Mutating a minibinder against a Hyphomicrobiales peptidase-domain protein

The target was a Peptidase S24/S26A/S26B/S26C domain-containing protein from Hyphomicrobiales, possibly just one domain of it: MKDVYDRLVWLRGLREDLKKSKKAAADAYGIGYEVYKKIETRGNDRGLTSEHALSIARFHRVSPGWVMFGEGRPQGLDTIKLIGEIGAGQEIRPFQDGGDDYERVSADIGDPNAVAFQVKGDSMLPLARNLDIIFVGPERRDIVSLIGRECAVVLDDGRRFFKVIEHGSKKGRQDLISYNAEPIRDVAIHSVGLFLGVKRNRP

The starting design was an 83-residue minibinder: MRRSGRLVEVVIVLIPLRSSDRRRAQAFLRLEEPDGDELYFPLPPGFLEDRRNLEPREGVSEFPVELEEDELRRLLRRIRRRR

Predicted starting complex, target first:
């Protein structure tokens, strides 16, 4: 489905009570009928606001990012594997892929290859709280391209951290910078995963 | 020709880094998920340099910022594409 029009027509078609009536759909989404009519018009992709996308996505239990951009998955909100824990300066046990028995977490990340970790510790407060879920991209080895960005970091000694990476004082070494702890200087990084987002429960 | 877009208010979250060399902050976009949970996305590098009137304060700073809807749409696409 190439554009917003095709996705909206498809979504409306999923429900017998909506498929024959744009007014019924507008009412169900909580969008004014005249506004919704303009949104469900071929070639009018920019008529869909972020608030509209969220409302439509909430009703159909699909990804708002998919509604807006056609990227990621419309259904299957539980596509991201929870690999294990990640420390904020503490040693964590590495966890390799053990098949399909991982728990899964819903989030509109838009990367089918993302993985999730549960945060342990407080060193990345207030961005990531203990027990929050972070999402990271696939493992990569181009460390220097990610300077200044939050990453899941695997050191040569096997320890894993969630930190911001910066240039170290020695060639081939990096510093790991925290929001709530002192830097770890001049480490040897084996690989990184780019931080894509953190999911926080509402109270 | 001026583009007249709808203005939307978003929340930008600034978080100071703990660095011995200088004060720095990183910026995040807070969005609500369909399940009611909040999702924080890192904003592109240099976002704060484009918005120099947003300065970090002690701890978390939350700023309502008005963006044109087209501007927000491009930002969201850029966040998703940069990965």
């Amino acid at each position: 489905m190439k554009d917003v029009y095709d996705r909206l027509v498809w979504l409306r078609g999923l429900r017998e009570d909506l498929k024959k009536s744009k007014k019924a759909a507008a009412d169900a989404y909580g969008i004014g009928y005249e506004v919704y009519k303009k949104i469900e018009t071929r070639g009018n992709d920019r008529g869909l606001t972020s608030e509209h996308a969220l409302s439509i996505a909430r009703f159909h239990r699909v990804s708002p990012g998919w509604v807006m951009f056609g990227e990621g998955r419309p259904q299957g909100l539980d596509t991201i594997k929870l690999i294990g824990e990640i420390g904020a300066g503490q040693e964590i046990r590495p966890f390799q892929d053990g098949g399909d028995d991982y728990e899964r977490v819903s989030a509109d990340i838009g990367d089918p290859n993302a993985v999730a970790f549960q945060v342990k510790g407080d060193s990345m407060l207030p961005l990531a709280r203990n027990l929050d879920i972070i999402f990271v991209g696939p493992e990569r080895r181009d460390i220097v391209s990610l300077i200044g960005r939050e990453c899941a970091v695997v050191l040569d000694d096997g320890r894993r951290f969630f930190k911001v990476i910066e240039h170290g004082s020695k060639k081939g070494r990096q510093d790991l910078i925290s929001y709530n702890a002192e830097p770890i200087r001049d480490v040897a990084i084996h690989s990184v995963g780019l931080f894509l987002g953190v999911k926080r429960n509402r109270p | 020709m001026r583009r007249s877009g709808r203005l939307v208010e978003v929340v930008i979250v600034l978080i100071p880094l703990r660095s011995s060399d200088r004060r720095r902050a990183q910026a995040f976009l807070r969005l609500e998920e369909p399940d009611g949970d909040e999702l924080y996305f890192p904003l592109p590098p240099g976002f704060l340099e484009d918005r120099r009137n947003l300065e970090p304060r002690e701890g978390v700073s939350e700023f309502p910022v008005e963006l044109e809807e087209d501007e927000l749409r491009r930002l969201l696409r850029r966040i998703r594409r940069r990965r």

At the site, the binder's third strand paired with the target backbone at Val198 and Arg200. Its first two strands covered a largely hydrophobic patch that included target Pro126, Leu127, Tyr179 and Phe195, and its second helix ran past target Phe69 and Asp108. All structures and changes in binding described here came from computation, not experiment. Each round mutated the best design so far, the incumbent.

Round 1. With E33K, the binder was predicted to match the incumbent. Glu33, on the binder's second strand, had hydrogen-bonded to the backbone of target Asp108 and formed a salt bridge with target Lys199. Lysine did neither and only grazed target Leu54. Binder Asp37 replaced Asp35 as a partner for Lys199, which may have cushioned the charge reversal. The mutation was not kept.

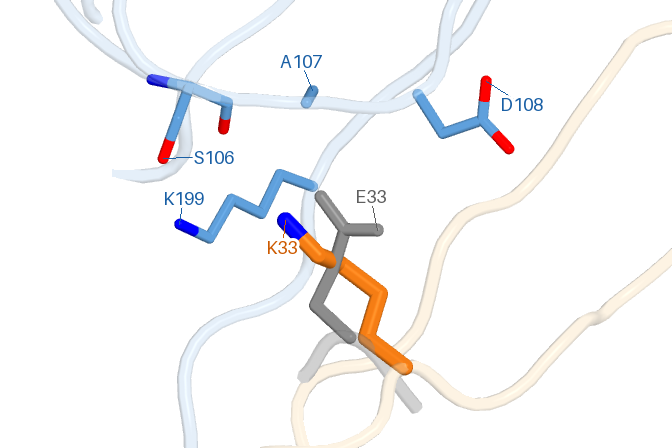
E33K near target Asp108 and Lys199, with the old side chain in gray, the new one in orange and target residues in blue. In every panel, a dashed line is a polar contact in that particular model; a bond that most other predictions lack is treated as absent in the text.

Round 2. D37T likely left complex formation unaffected. Asp37, on the binder's third strand, had rested against target Lys199, Arg200 and Asn201, while threonine met target Arg202 instead. The binder moved and its Asp35 lost the bridge to Lys199, so these particular contacts seemed negotiable. The incumbent stood.

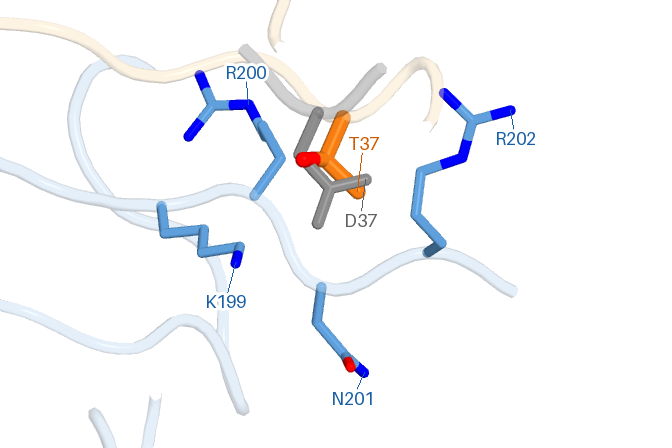
D37T with target Lys199, Arg200, Asn201 and Arg202.

Round 3. Against the target, the G36S variant performed on par with the incumbent in the prediction. Gly36, at the start of the binder's third strand, had made a backbone hydrogen bond to target Arg202, which serine merely brushed. That bond apparently mattered little, and glycine stayed.

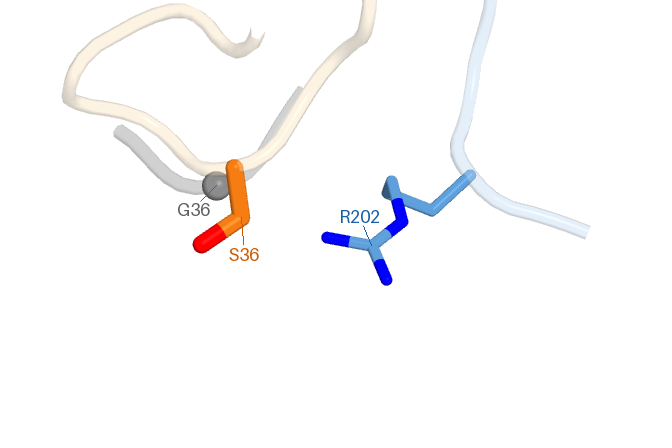
G36S beside target Arg202.

Round 4. In this model, I15K appeared to leave the binder far worse at binding the target. Ile15, on the first strand, had nestled against target Pro126, Leu127 and Tyr179. Lysine retained only Tyr179, and as the binder repositioned, its Leu17 came off target Val164, Ile177 and Tyr179. A charged group is costly to bury, which probably made it unsuitable for this patch. The mutation was dropped.

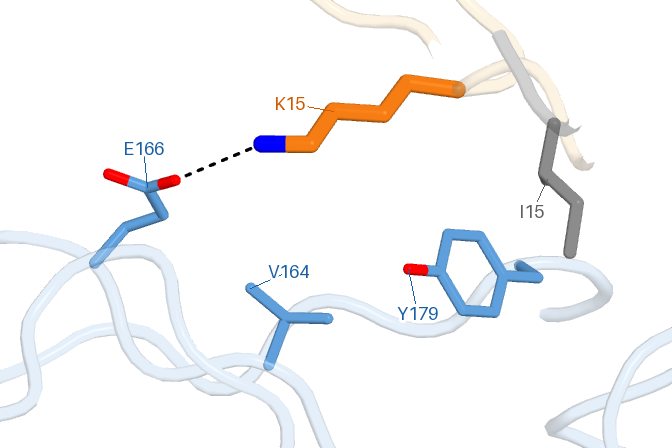
I15K with target Val164, Glu166 and Tyr179, the old binder laid onto the new pose.

Round 5. With R80I, the incumbent was predicted to be matched. Arg80, on the binder's second helix, gave up a salt bridge with target Asp108, and isoleucine lay against target Gly65. The binder settled differently, its Leu7 gaining contacts around target Leu54 while its Ile15 and Leu17 lost some of theirs. Gains and losses may have cancelled, and arginine was retained.

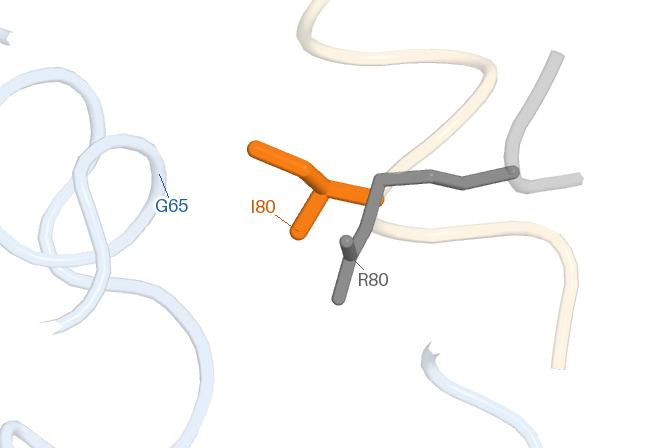
R80I with target Gly65, the old binder laid onto the new pose.

Round 6. Y40Q and R73Q together likely favored complex formation. On the binder's third strand, Gln40 preserved the tyrosine's backbone pairing with target Val198 and hydrogen bond to target Arg200, and added a bond to the backbone of target Leu127. On the second helix, Gln73 kept the arginine's contact with target Phe69, and also reached target Met68 and the backbone of target Leu48. Binder Arg6 engaged target Ser50 and Glu51, though Ile15 and Leu17 lost some packing. Glutamine's flexible amide is well suited to finding backbone partners, but neither mutation could be credited alone. The pair became the incumbent.

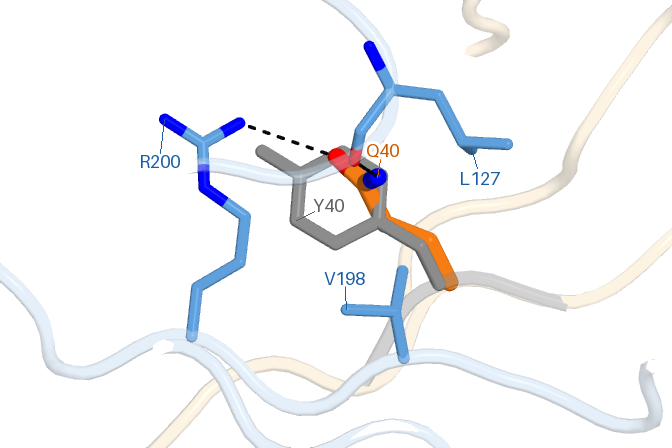
Y40Q with target Leu127, Val198 and Arg200.

Round 7. Against the target, the P34N variant was computed to perform worse than the incumbent. Pro34, in a binder loop, had sat among target Leu54, Ala57, Arg58, Pro64 and Leu77. Asparagine held on to Arg58 alone, backbone hydrogen bond included. The compact, nonpolar ring presumably filled this niche better than an amide could, and proline remained.

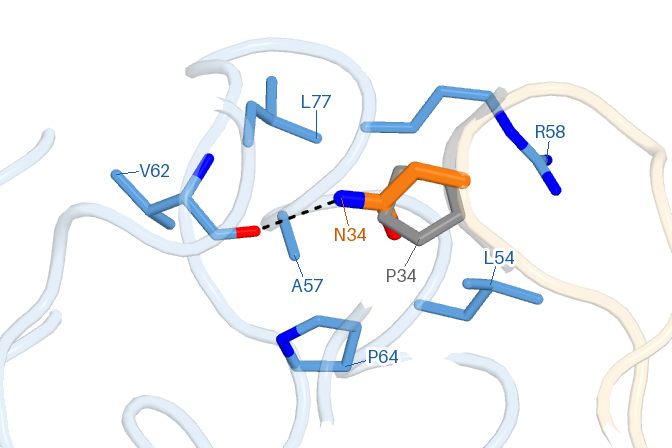
P34N with target Leu54, Ala57, Arg58, Pro64 and Leu77.

Round 8. In this model, R77F appeared to make the binder much poorer at binding the target. Arg77, on the second helix, had lain against target Phe69 and formed a salt bridge with target Glu71. Phenylalanine ended up among target Trp10, Leu14, His60 and Val62 in a displaced complex, and binder Arg6 lost target Ser50 and Glu51. The new hydrophobic contacts apparently could not replace the old arrangement, so the mutation was discarded.

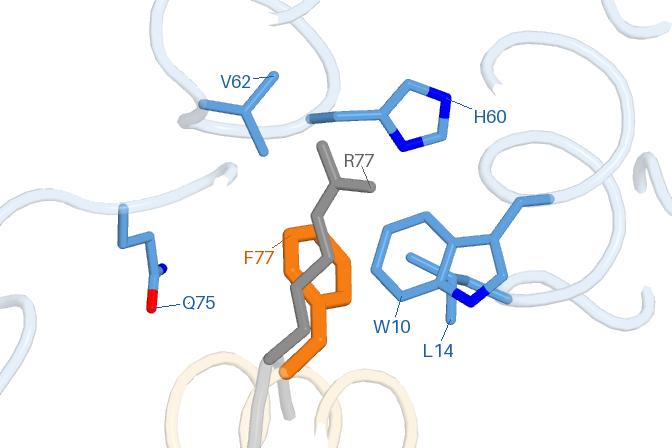
R77F with target Trp10, Leu14, His60 and Val62, the old binder laid onto the new pose.

Round 9. With Q40N and E62D, the incumbent was predicted to remain the better binder. Binder Asn40 still paired with target Val198 but lost the hydrogen bonds to target Leu127 and Arg200. On the fourth strand, Asp62 lost the glutamate's faint contact with Arg200. Each side chain was a methylene shorter, so lost reach was a plausible cause, although the two effects could not be separated. Neither was kept.

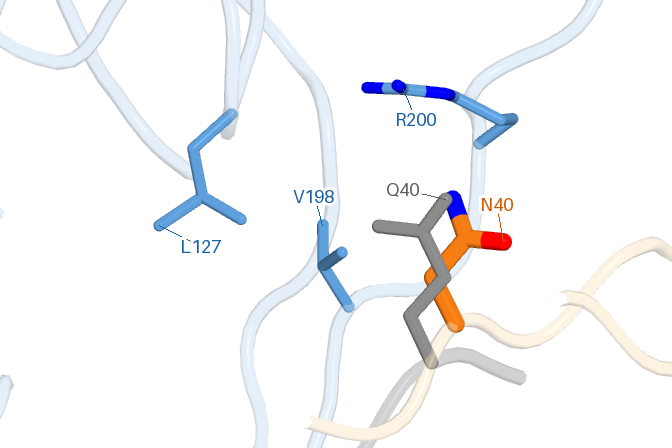
Q40N with target Leu127, Val198 and Arg200.

Round 10. E33A with S61P likely made no real difference to complex formation. Binder Ala33 abandoned the glutamate's contacts with target Ala107, Asp108 and Lys199, but also removed a like-charge approach to Asp108. Pro61, on the fourth strand, lost the serine's slight touch on target Pro126. The binder moved, and its Ile15 and Leu17 regained packing. As in round 1, Glu33 looked dispensable, but the incumbent stayed.

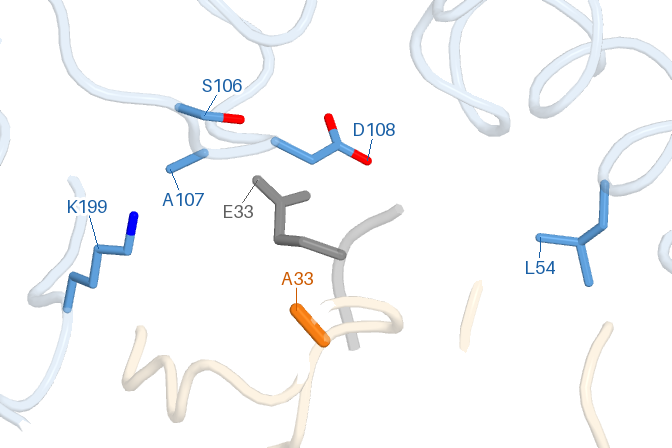
E33A with target Ala107, Asp108 and Lys199.

Round 11. Against the target, the S61M variant performed worse than the incumbent in the prediction. Binder Ser61 had only skimmed target Pro126, and methionine found no lasting partner, while binder Asp37 came away from target Arg200. The contacts did not really explain the result, since proline had also lost touch with Pro126 in round 10. Serine was retained.

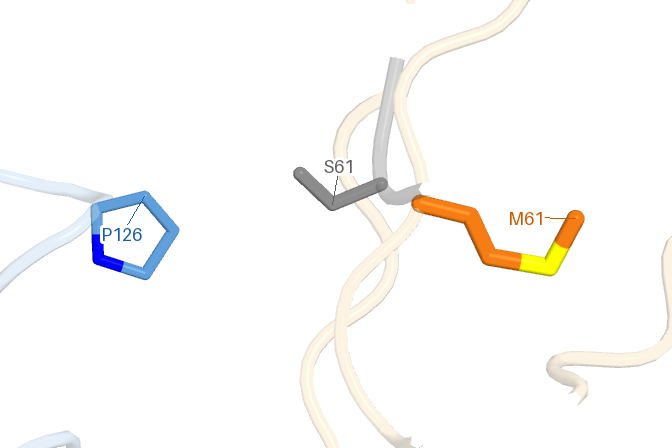
S61M near target Pro126.

Round 12. In this model, R18K appeared to leave the binder far weaker against the target. Arg18, on the first strand, had formed a salt bridge with target Asp175, despite lying near target Arg185. Lysine rested on target Pro183 instead, the binder moved, and its Arg6 lost target Ser50 and Glu51. Positive charge alone was apparently not enough, perhaps because arginine reaches further and offers more hydrogen-bond donors. The mutation was dropped.

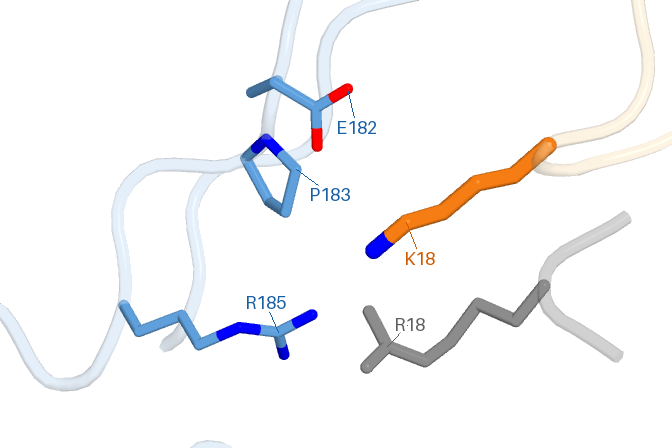
R18K with target Glu182, Pro183 and Arg185, the old binder laid onto the new pose.

Round 13. With R77V, the incumbent was predicted to be much the better binder. Valine on the binder's second helix reached neither target Phe69 nor Glu71 and found nothing in their place, and the binder again repositioned. Large and small nonpolar residues had now both fared badly here, which pointed to the lost polar contact. Arginine stayed.

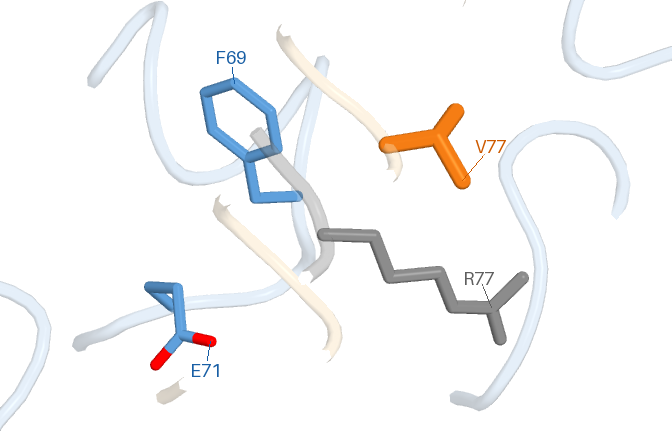
R77V with target Phe69 and Glu71.

Round 14. R77Q likely left complex formation about where it was. Binder Gln77 kept the contact with target Phe69 and replaced the salt bridge to target Glu71 with a hydrogen bond, although binder Gln40 let go of target Arg200. Taken with rounds 8 and 13, this suggested that the position needed a long hydrogen-bond donor, charged or not. The incumbent was unchanged.

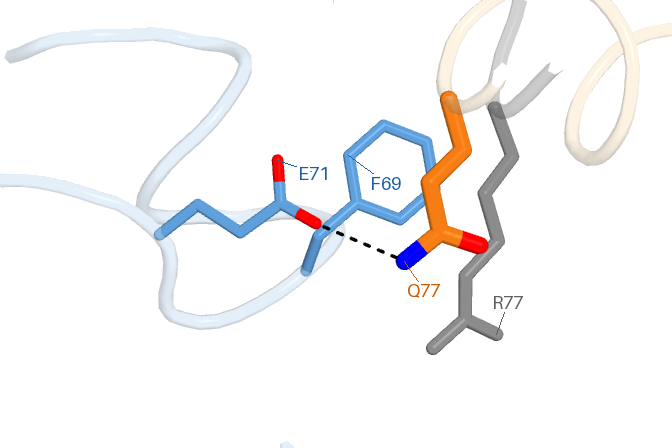
R77Q with target Phe69 and Glu71.

Round 15. Against the target, the R30Y and E69K double variant was computed to perform far worse than the incumbent. On the binder's second strand, Tyr30 removed a like-charge approach to target Arg200 but made no persistent contact. On the second helix, Glu69 had hydrogen-bonded to target Ser50, whereas in the rearranged complex lysine reached target Met68, Phe69 and the backbone of Asp45. Losing the Ser50 bonds may have hurt, but neither mutation was tested alone. Both were discarded.

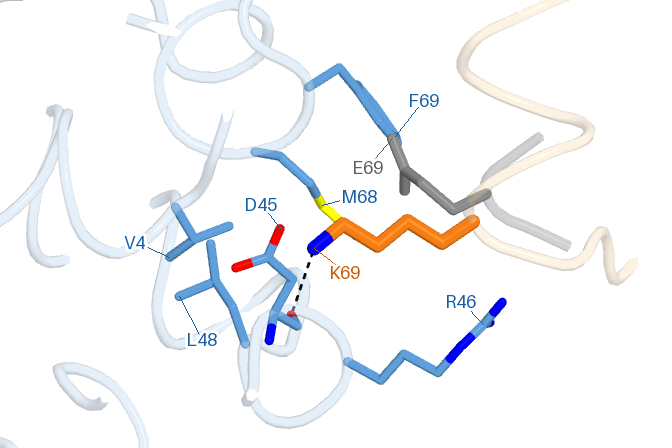
E69K with target Asp45, Met68 and Phe69, the old binder laid onto the new pose.

Round 16. In this model, E38Y appeared to leave the binder better at binding the target. On the third strand, tyrosine kept the glutamate's backbone pairing with target Arg200 and its contact with Arg202, and extended to target Pro203. Aromatic rings sit well against both arginine and proline. The binder also moved, its Ile15 regaining target Pro126 and Leu127 and its Leu17 regaining target Val164, while its Arg6 and Val13 lost contacts. The benefit may therefore have been partly indirect. This variant became the incumbent.

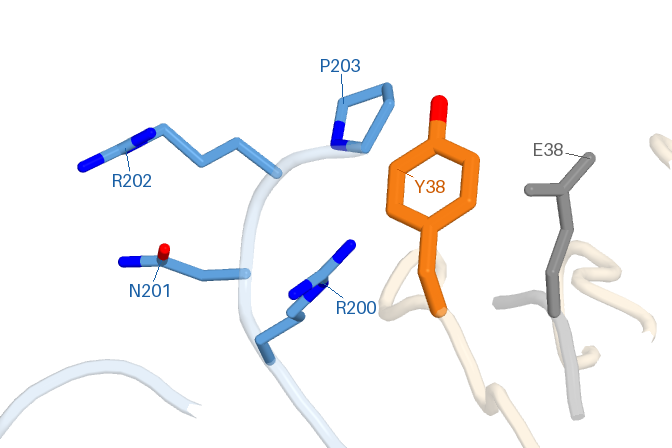
E38Y with target Arg200, Arg202 and Pro203.

Round 17. With R18F and D35N, the incumbent was predicted to be the better binder by far. Binder Arg18 by now only grazed target Ile177, and phenylalanine leaned on it more fully. In the binder loop, Asn35 lost the aspartate's salt bridge with target Lys199. The binder moved, pulling its Ile15 off target Pro126 and its Leu17 off target Val164 and Ile177. Round 12 cast suspicion on position 18, but the blame could not be divided. Neither mutation was kept.

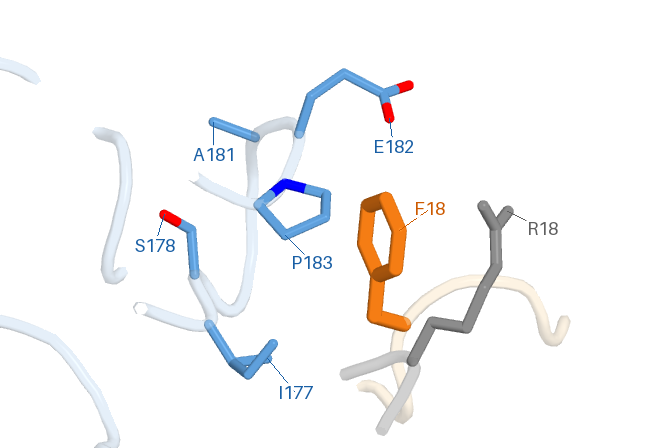
R18F with target Ile177, Ser178, Ala181, Glu182 and Pro183.

The best design overall came from round 16 and carried E38Y, Y40Q and R73Q. It had a confidently modelled interface and was predicted to bind better than the start: MRRSGRLVEVVIVLIPLRSSDRRRAQAFLRLEEPDGDYLQFPLPPGFLEDRRNLEPREGVSEFPVELEEDELQRLLRRIRRRR

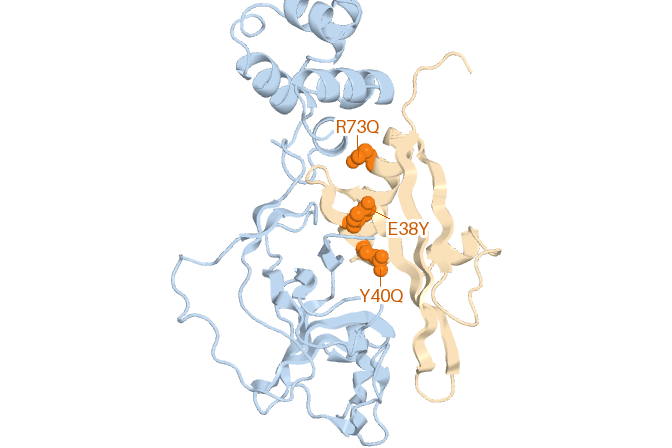
The final complex, with the target in pale blue, the binder in pale orange and the side chains that differ from the start as orange spheres.

For this target, the predictions favored a binder strand paired with target Val198 and Arg200, flanked by nonpolar packing. Binder Ile15, Leu17 and Phe28 covered the patch around target Leu127, Tyr179 and Phe195, though only position 15 was probed, and lysine there was heavily penalized. Proline was preferred to asparagine at binder position 34. Along the paired strand, the predictions favored an aromatic ring at 38, against target Arg202 and Pro203, and a side chain at 40 long enough to hydrogen-bond to target Arg200. On the helix, they favored a long polar residue at 77, facing target Glu71. The glutamines at 40 and 73 were supported only as a pair.

The predictions argued against nonpolar residues at binder position 77, methionine at 61 and replacing Arg18, even with lysine. They also disfavored shortening 40 and 62 together, and combining R30Y with E69K. The mutations tried at 33, 36, 37 and 80 made little computed difference, so a salt bridge or hydrogen bond in the model was not in itself a sign that a position carried the interface.